Substitutions in a minibinder against a DUF4398 protein

The target is a DUF4398 domain-containing protein from Pseudomonas.

Target sequence: MKTRTGKSSFTPLHGLKMAALAIGGSLMLAGCAGNPPTEQFAVTESAVNSAVSAGGTEFAAVEMKAAQDKLKQAEIAMHDKKYDQAKVLAEQAEWDARVAERKAQAMKAEQSVKDSQKGVQELRQESQRTVQ

Starting binder, the first template: SPLEALLQQLQQQLPELEQSKLQYEAMLSRSKDPGKREFARRMIQIIKIEQRAIRLLQEAVRRALA

Here is the predicted structure of the unmutated complex.
């Protein structure tokens, strides 16, 4: 038996995370109401995930938190059916996430310069010894 | 040689970074949206960090080749 005993306590329905997206998507008004900005939310969530994967939590914590806070504000606006506001906040969250991702990459590149000093010396020593 | 190959690779990356920086400078010049302008400013500053890192590594490689 490999299963966890994850059902030993109330697991809050995973619907909180799904409900935020499902309310935006599954409660699509069949009528004339404006469209929830589901494409922008998908782009923003992808950008936040990419920033985390690049090390944004460690190397760009301020920008990462700004992105996550703005995404949360966008979700609140979405629930309030303030779709123009939700889209603007989600766009800003995407921008903050892209800044966080690139900053993390740049900081890791700087760290690599220090580490590469030894590697460059080793390559030079190898070249001198093999040729000379 | 490995060092010469690395130096050549780094030399190719600098124009790509410069091109990216110019695109954000153009965005900053044309946009009236304060959020997009701030985004462009932040990206320009980060690209300057990337350029500095590449130049530092180039200097280390050139020193090792001398």
């Amino acid at each position: 038996m490999k299963t966890r005993t994850g059902k030993s306590s109330f697991t809050p329905l995973h619907g909180l995370k799904m409900a935020a997206l499902a309310i935006g998507g599954s409660l699509m008004l069949a009528g004339c109401a404006g469209n929830p900005p589901t494409e922008q939310f998908a782009v923003t969530e992808s950008a936040v995930n990419s920033a985390v994967s690049a090390g944004g939590t460690e190397f760009a914590a301020v920008e990462m938190k700004a992105a996550q806070d703005k995404l949360k504000q966008a979700e609140i606006a979405m629930h309030d059916k303030k779709y123009d506001q939700a889209k603007v906040l989600a766009e800003q969250a995407e921008w903050d996430a892209r800044v966080a991702e690139r900053k993390a990459q740049a900081m890791k590149a700087e760290q690599s310069v220090k580490d590469s000093q030894k590697g460059v010396q080793e390559l030079r020593q190898e070249s001198q010894r093999t040729v000379q | 040689s490995p060092l010469e190959a690395l130096l050549q690779q780094l030399q190719q990356q600098l124009p790509e970074l410069e091109q990216s920086k110019l695109q954000y400078e153009a965005m900053l010049s044309r946009s009236k949206d304060p959020g997009k302008r701030e985004f462009a400013r932040r990206m320009i500053q980060i690209i300057k960090i990337e350029q500095r890192a590449i130049r530092l590594l180039q200097e280390a490689v050139r020193r090792a080749l001398a």

Every structure and every gain, loss or tie described here is computed rather than measured.

The first variant puts proline in place of the binder's Ser20, glutamate in place of Tyr24 and valine in place of Ile46. Ser20 and Tyr24 graze the target, while Ile46 rests on target Val99, Arg102 and Lys103. Predicted engagement falls sharply. Val46 loses Val99, and binder Arg52 loses its salt bridge to target Glu110. Valine may be too short, and proline may distort the first helix.

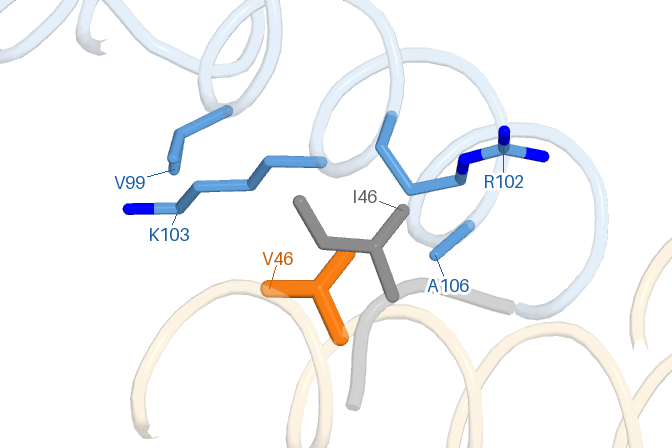
Valine (orange) in place of Ile46 (gray), with target Val99, Arg102 and Lys103 (blue). Here and below, any dashes link polar atoms that lie close in one sampled model; the text counts only contacts that most of the models share.

Next come glutamine in place of Ser20, asparagine in place of Lys36 and serine in place of Val61. Only Lys36 has a firm contact, with target Trp95. The takeaway is that modelled binding deteriorates greatly. Gln20 hydrogen-bonds to target Arg102, but the binder shifts and Asn36 leaves Trp95, perhaps for lack of lysine's long aliphatic stem.

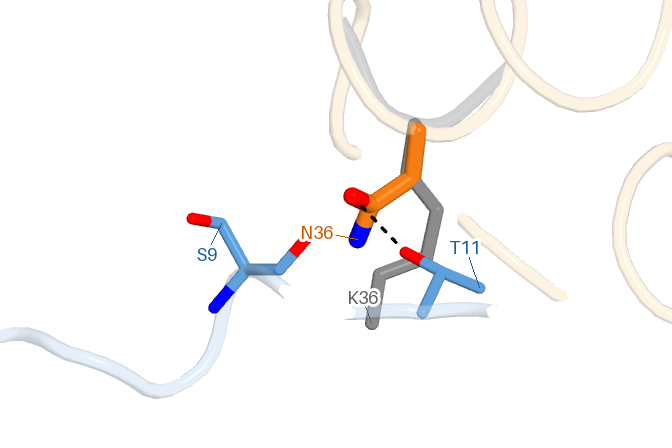
Asparagine in place of Lys36, with target Ser9 and Thr11 and the old binder overlaid on the new pose.

Another variant has serine in place of Asp33, isoleucine in place of Phe39 and tryptophan in place of Met43. Asp33 brushes target Trp95, while Phe39 and Met43 together cover target Trp95, Arg98, Val99 and Arg102. It is predicted to bind far less tightly than the template. No reliable arrangement emerges, possibly because two neighboring hydrophobic contacts are reshaped at once.

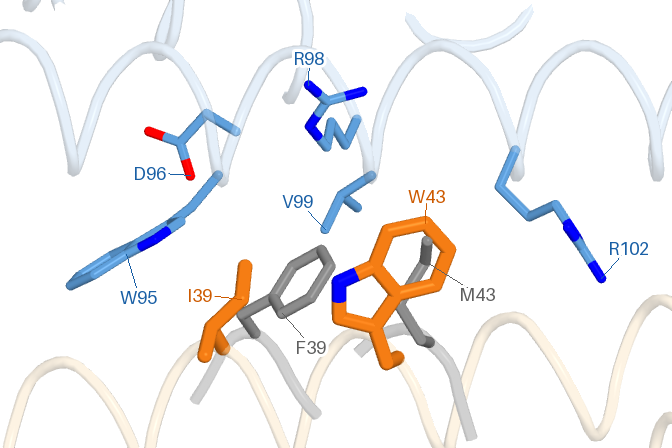
Tryptophan in place of Met43 and isoleucine in place of Phe39, with target Trp95, Val99 and Arg102.

Tyrosine in place of Glu50 comes with aspartate in place of Ala53 and lysine in place of Arg63. Glu50 forms a salt bridge with target Arg102, Ala53 meets target Glu110, and Arg63 skims target Arg124. The set is expected to strongly disfavor complex formation. The binder's placement becomes uncertain, and repulsion between Asp53 and Glu110 is one plausible cause.

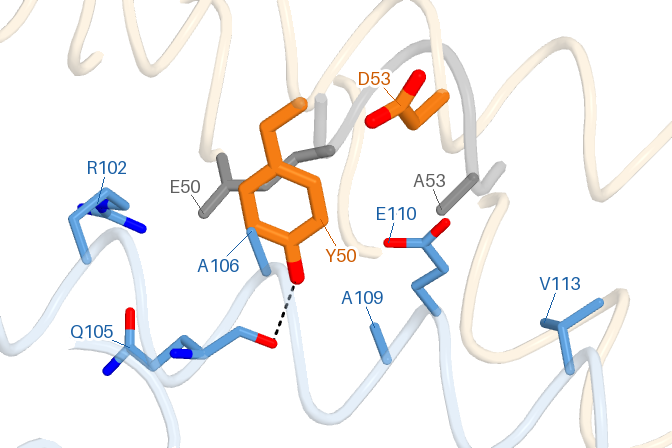
Tyrosine in place of Glu50 and aspartate in place of Ala53, with target Arg102, Ala106 and Glu110.

The next variant carries isoleucine in place of Leu6, valine in place of Ile46 and arginine in place of Glu50. Leu6 is off the interface, and the other two share target Arg102. Computed engagement is much reduced. Val46 again loses target Val99, and Arg50 only brushes target Ala106 and Ala109, its charge probably ill-suited to neighboring Arg102.

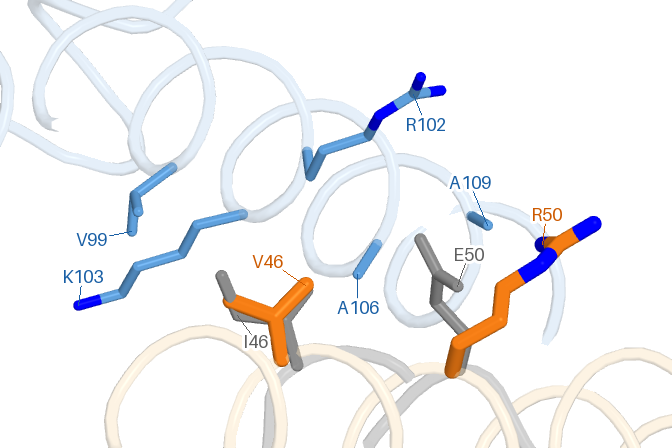
Valine in place of Ile46 and arginine in place of Glu50, with target Val99, Arg102 and Ala106.

Tyrosine in place of both Pro2 and Asp33 accompanies tryptophan in place of Ile47. Pro2 makes no target contact, Asp33 grazes target Trp95, and Ile47 leans on target Arg102. Here, predicted binding deteriorates severely. None of the new rings holds onto the target, and binder Ile49 loses target Glu110. Tryptophan may fit poorly in the space isoleucine fills.

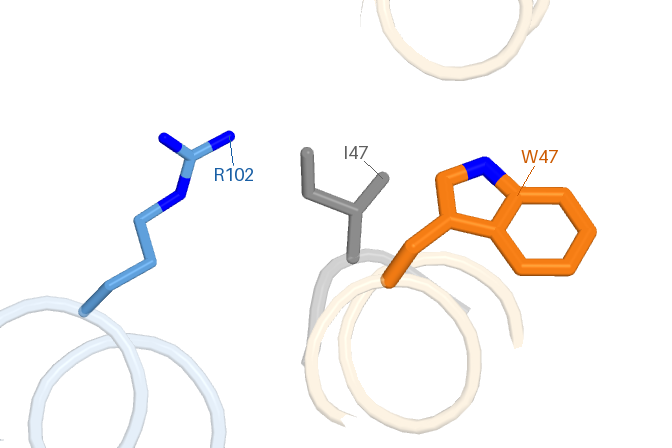
Tryptophan in place of Ile47, with target Arg102.

Aspartate in place of Glu50 is combined with tyrosine in place of Arg63 and phenylalanine in place of Ala66. Only Glu50 is firmly engaged, with target Arg102 and Ala106. The modelled complex is far weaker than the template's. It has no dependable geometry, so it is only a guess that the shorter aspartate reaches Arg102 poorly.

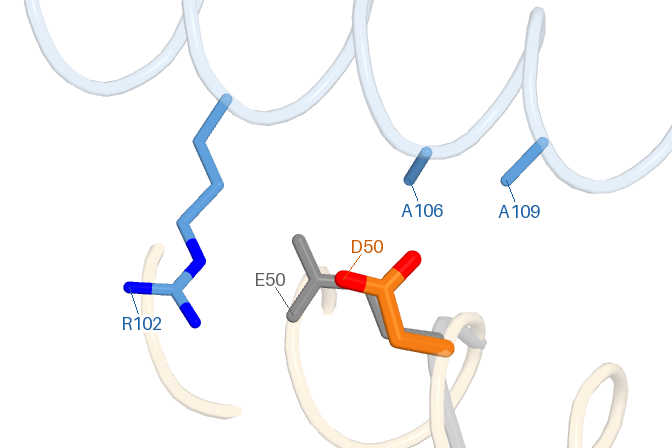
Aspartate in place of Glu50, overlaid on the template's pose, with target Arg102, Ala106 and Ala109.

Then come glutamine in place of Met43, glutamate in place of Ile47 and lysine in place of Ala53. Met43 and Ile47 lie against target Arg102, and Ala53 against target Glu110. In the prediction, these seem to heavily disfavor complex formation. The binder docks differently, with Lys53 on target Ala106 and Ala109, and Gln43 and Glu47 disengaged. Lost hydrophobic packing likely contributes.

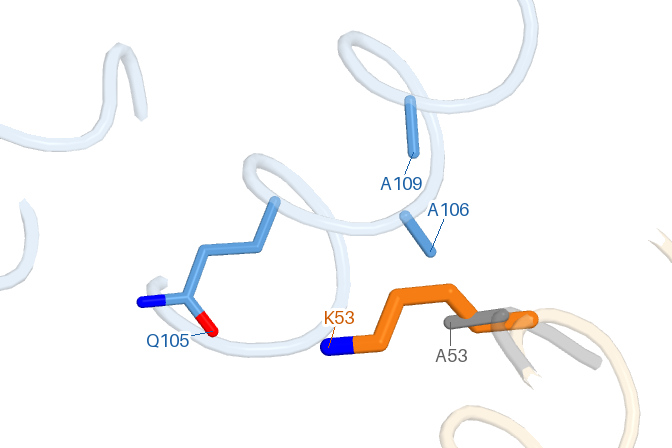
Lysine in place of Ala53, with target Gln105, Ala106 and Ala109 and the old binder overlaid on the new pose.

Alanine in place of Met27 joins valine in place of Leu57 and leucine in place of Val61. Only Leu57 reaches the target, lightly, at Val113 and Ser116. Predicted engagement drops steeply, and the binder finds no clear position. Such sparse contacts do not explain the loss, though packing between the binder's helices may suffer.

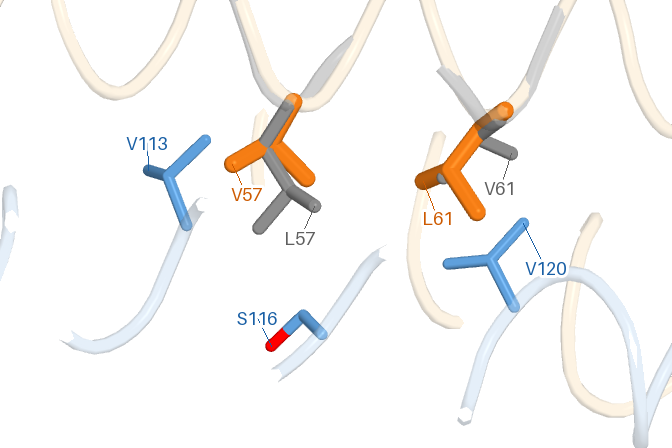
Valine in place of Leu57 and leucine in place of Val61, overlaid on the template's pose, with target Val113, Ser116 and Val120.

Isoleucine in place of Leu6 returns, with leucine in place of both Phe39 and Ile49. Phe39 covers target Trp95, Arg98 and Val99, and Ile49 meets target Glu110. The takeaway is much poorer computed binding. No trustworthy complex forms, perhaps because leucine cannot reproduce phenylalanine's broad, flat face.

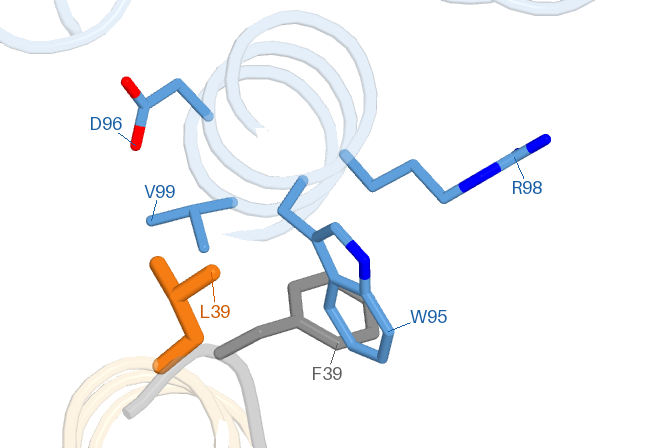
Leucine in place of Phe39, with target Trp95, Arg98 and Val99.

A further variant has leucine in place of Tyr24, tyrosine in place of Phe39 and glycine in place of Leu57. Phe39 occupies the patch around target Trp95, while the others make glancing contacts. It is expected to bind much less tightly than the template. Tyr39 keeps target Trp95 and Val99 but loses Arg98, and binder Arg63 approaches the like-charged target Arg124. Glycine may also destabilize the second helix.

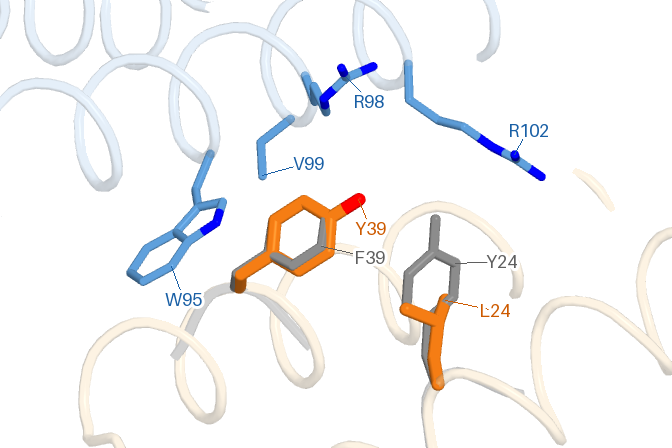
Tyrosine in place of Phe39 and leucine in place of Tyr24, with target Trp95, Arg98 and Val99.

Arginine in place of Ala5 comes with leucine in place of Ile46 and tryptophan in place of Glu50. Ala5 is off the interface, Ile46 touches target Val99, Arg102 and Lys103, and Glu50 pairs with Arg102. Relative to the template, the set is predicted to favor complex formation. Leu46 keeps all three contacts, Trp50 spans target Arg102, Gln105 and Ala106, and binder Leu57 settles onto target Ser112 and Val113. Broader packing apparently outweighs the salt bridges lost from binder positions 50 and 52. This variant becomes the template.

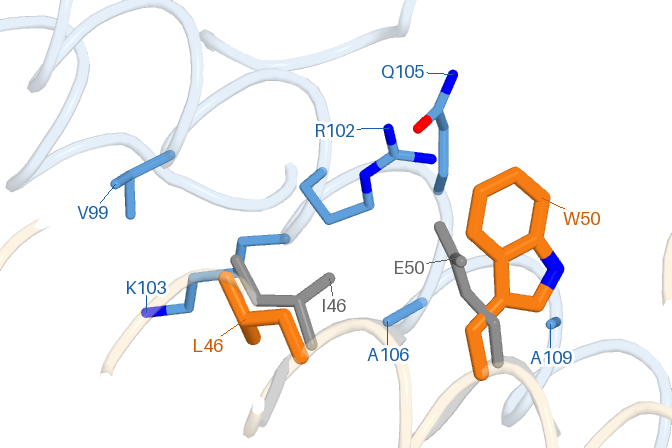
Leucine in place of Ile46 and tryptophan in place of Glu50, with target Val99, Arg102, Gln105 and Ala106.

Next are glutamate in place of Leu3, alanine in place of Glu38 and valine in place of Leu57. Only Leu57 touches the target, at Ser112 and Val113. Modelled engagement is reduced. Val57 keeps Val113 but loses Ser112, suggesting that leucine's reach matters.

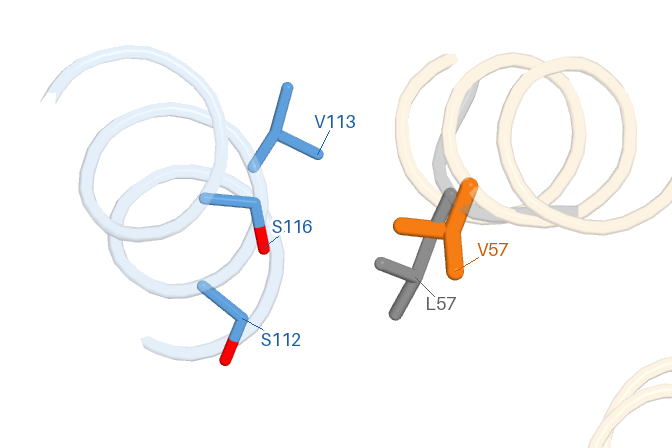
Valine in place of Leu57, with target Ser112, Val113 and Ser116.

Tyrosine in place of Leu3 accompanies leucine in place of Phe39 and phenylalanine in place of Leu57. Phe39 and Leu57 hold separate patches, around target Trp95 and Val113. Here, predicted binding deteriorates greatly. The binder cannot be placed reliably, which could reflect the missing ring at 39 or the extra bulk at 57.

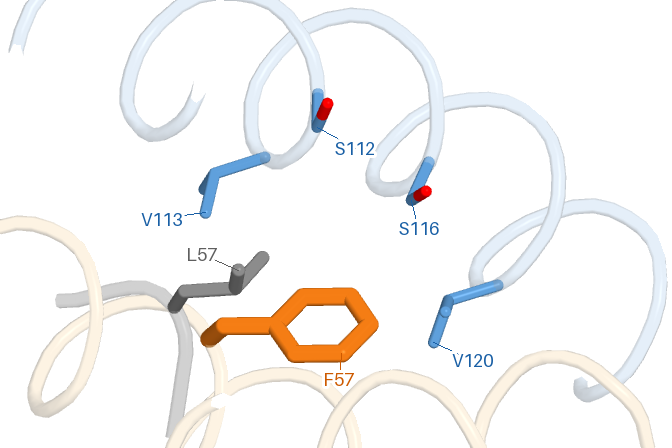
Phenylalanine in place of Leu57, with target Ser112, Val113 and Ser116.

Alanine in place of Glu38 now joins lysine in place of Leu56 and isoleucine in place of Ala60. Glu38 has no lasting target contact, Leu56 rests on target Val113, and Ala60 just reaches target Ser116. The computed complex is tighter than the template's. Lys56 retains Val113 and Ile60 sits firmly against Ser116, plausibly extending the interface, although no substitution is tested alone. All three carry forward into the template.

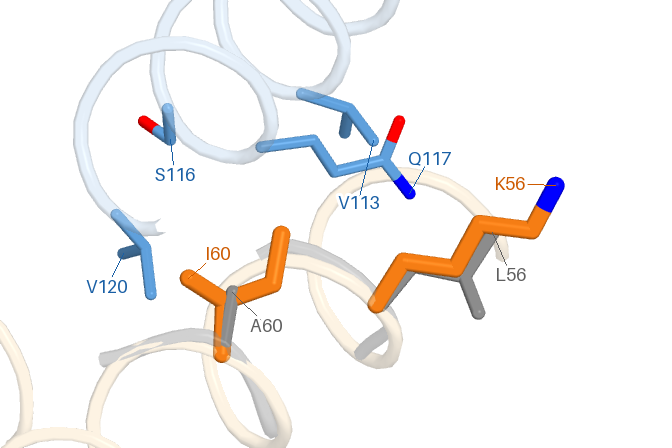
Isoleucine in place of Ala60 and lysine in place of Leu56, with target Val113, Ser116 and Gln117.

Aspartate in place of Glu16 comes with glycine in place of Pro34 and histidine in place of Trp50. Only Trp50 contacts the target, at Arg102, Gln105 and Ala106. These seem to leave predicted complex formation about unchanged. His50 keeps Gln105 and Ala106 and hydrogen-bonds to Arg102, which may compensate for its smaller ring. The template stays as it is.

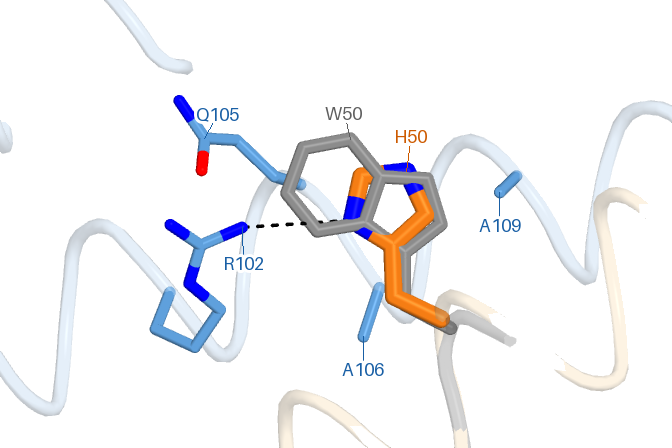
Histidine in place of Trp50, with target Arg102, Gln105 and Ala106.

The best design overall, predicted to bind better than the start, carries Arg5, Ala38, Leu46, Trp50, Lys56 and Ile60: SPLERLLQQLQQQLPELEQSKLQYEAMLSRSKDPGKRAFARRMIQLIKIWQRAIRKLQEIVRRALA

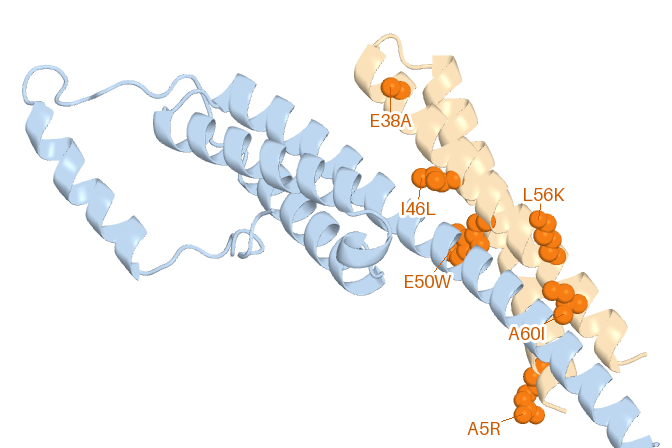
The final complex, with the target pale blue, the binder pale orange and the substituted side chains as orange spheres.

The predictions favor a long, mostly hydrophobic stripe on the binder's second helix. At one end, Lys36 and Phe39 cover target Trp95, and Arg42 pairs with target Glu63. In the middle, Met43, Leu46 and Ile47 supply nonpolar surface around target Val99 and Arg102, followed by a tryptophan or histidine ring at 50 over target Gln105 and Ala106. Ile49 and a small Ala53 meet target Glu110, while Lys56, Leu57 and Ile60 extend aliphatic packing across target Ser112, Val113 and Ser116.

The predictions disfavor binders that replace Phe39, shorten Lys36 or position 46, put polar residues at 43 and 47, place arginine or aspartate at 50, add charge at 53, or shrink or enlarge Leu57. Variants with tryptophan at 43 or 47, or tyrosine at 50, also fare poorly, so a large ring is no guarantee. Because the substitutions come in groups, each of these preferences remains an inference.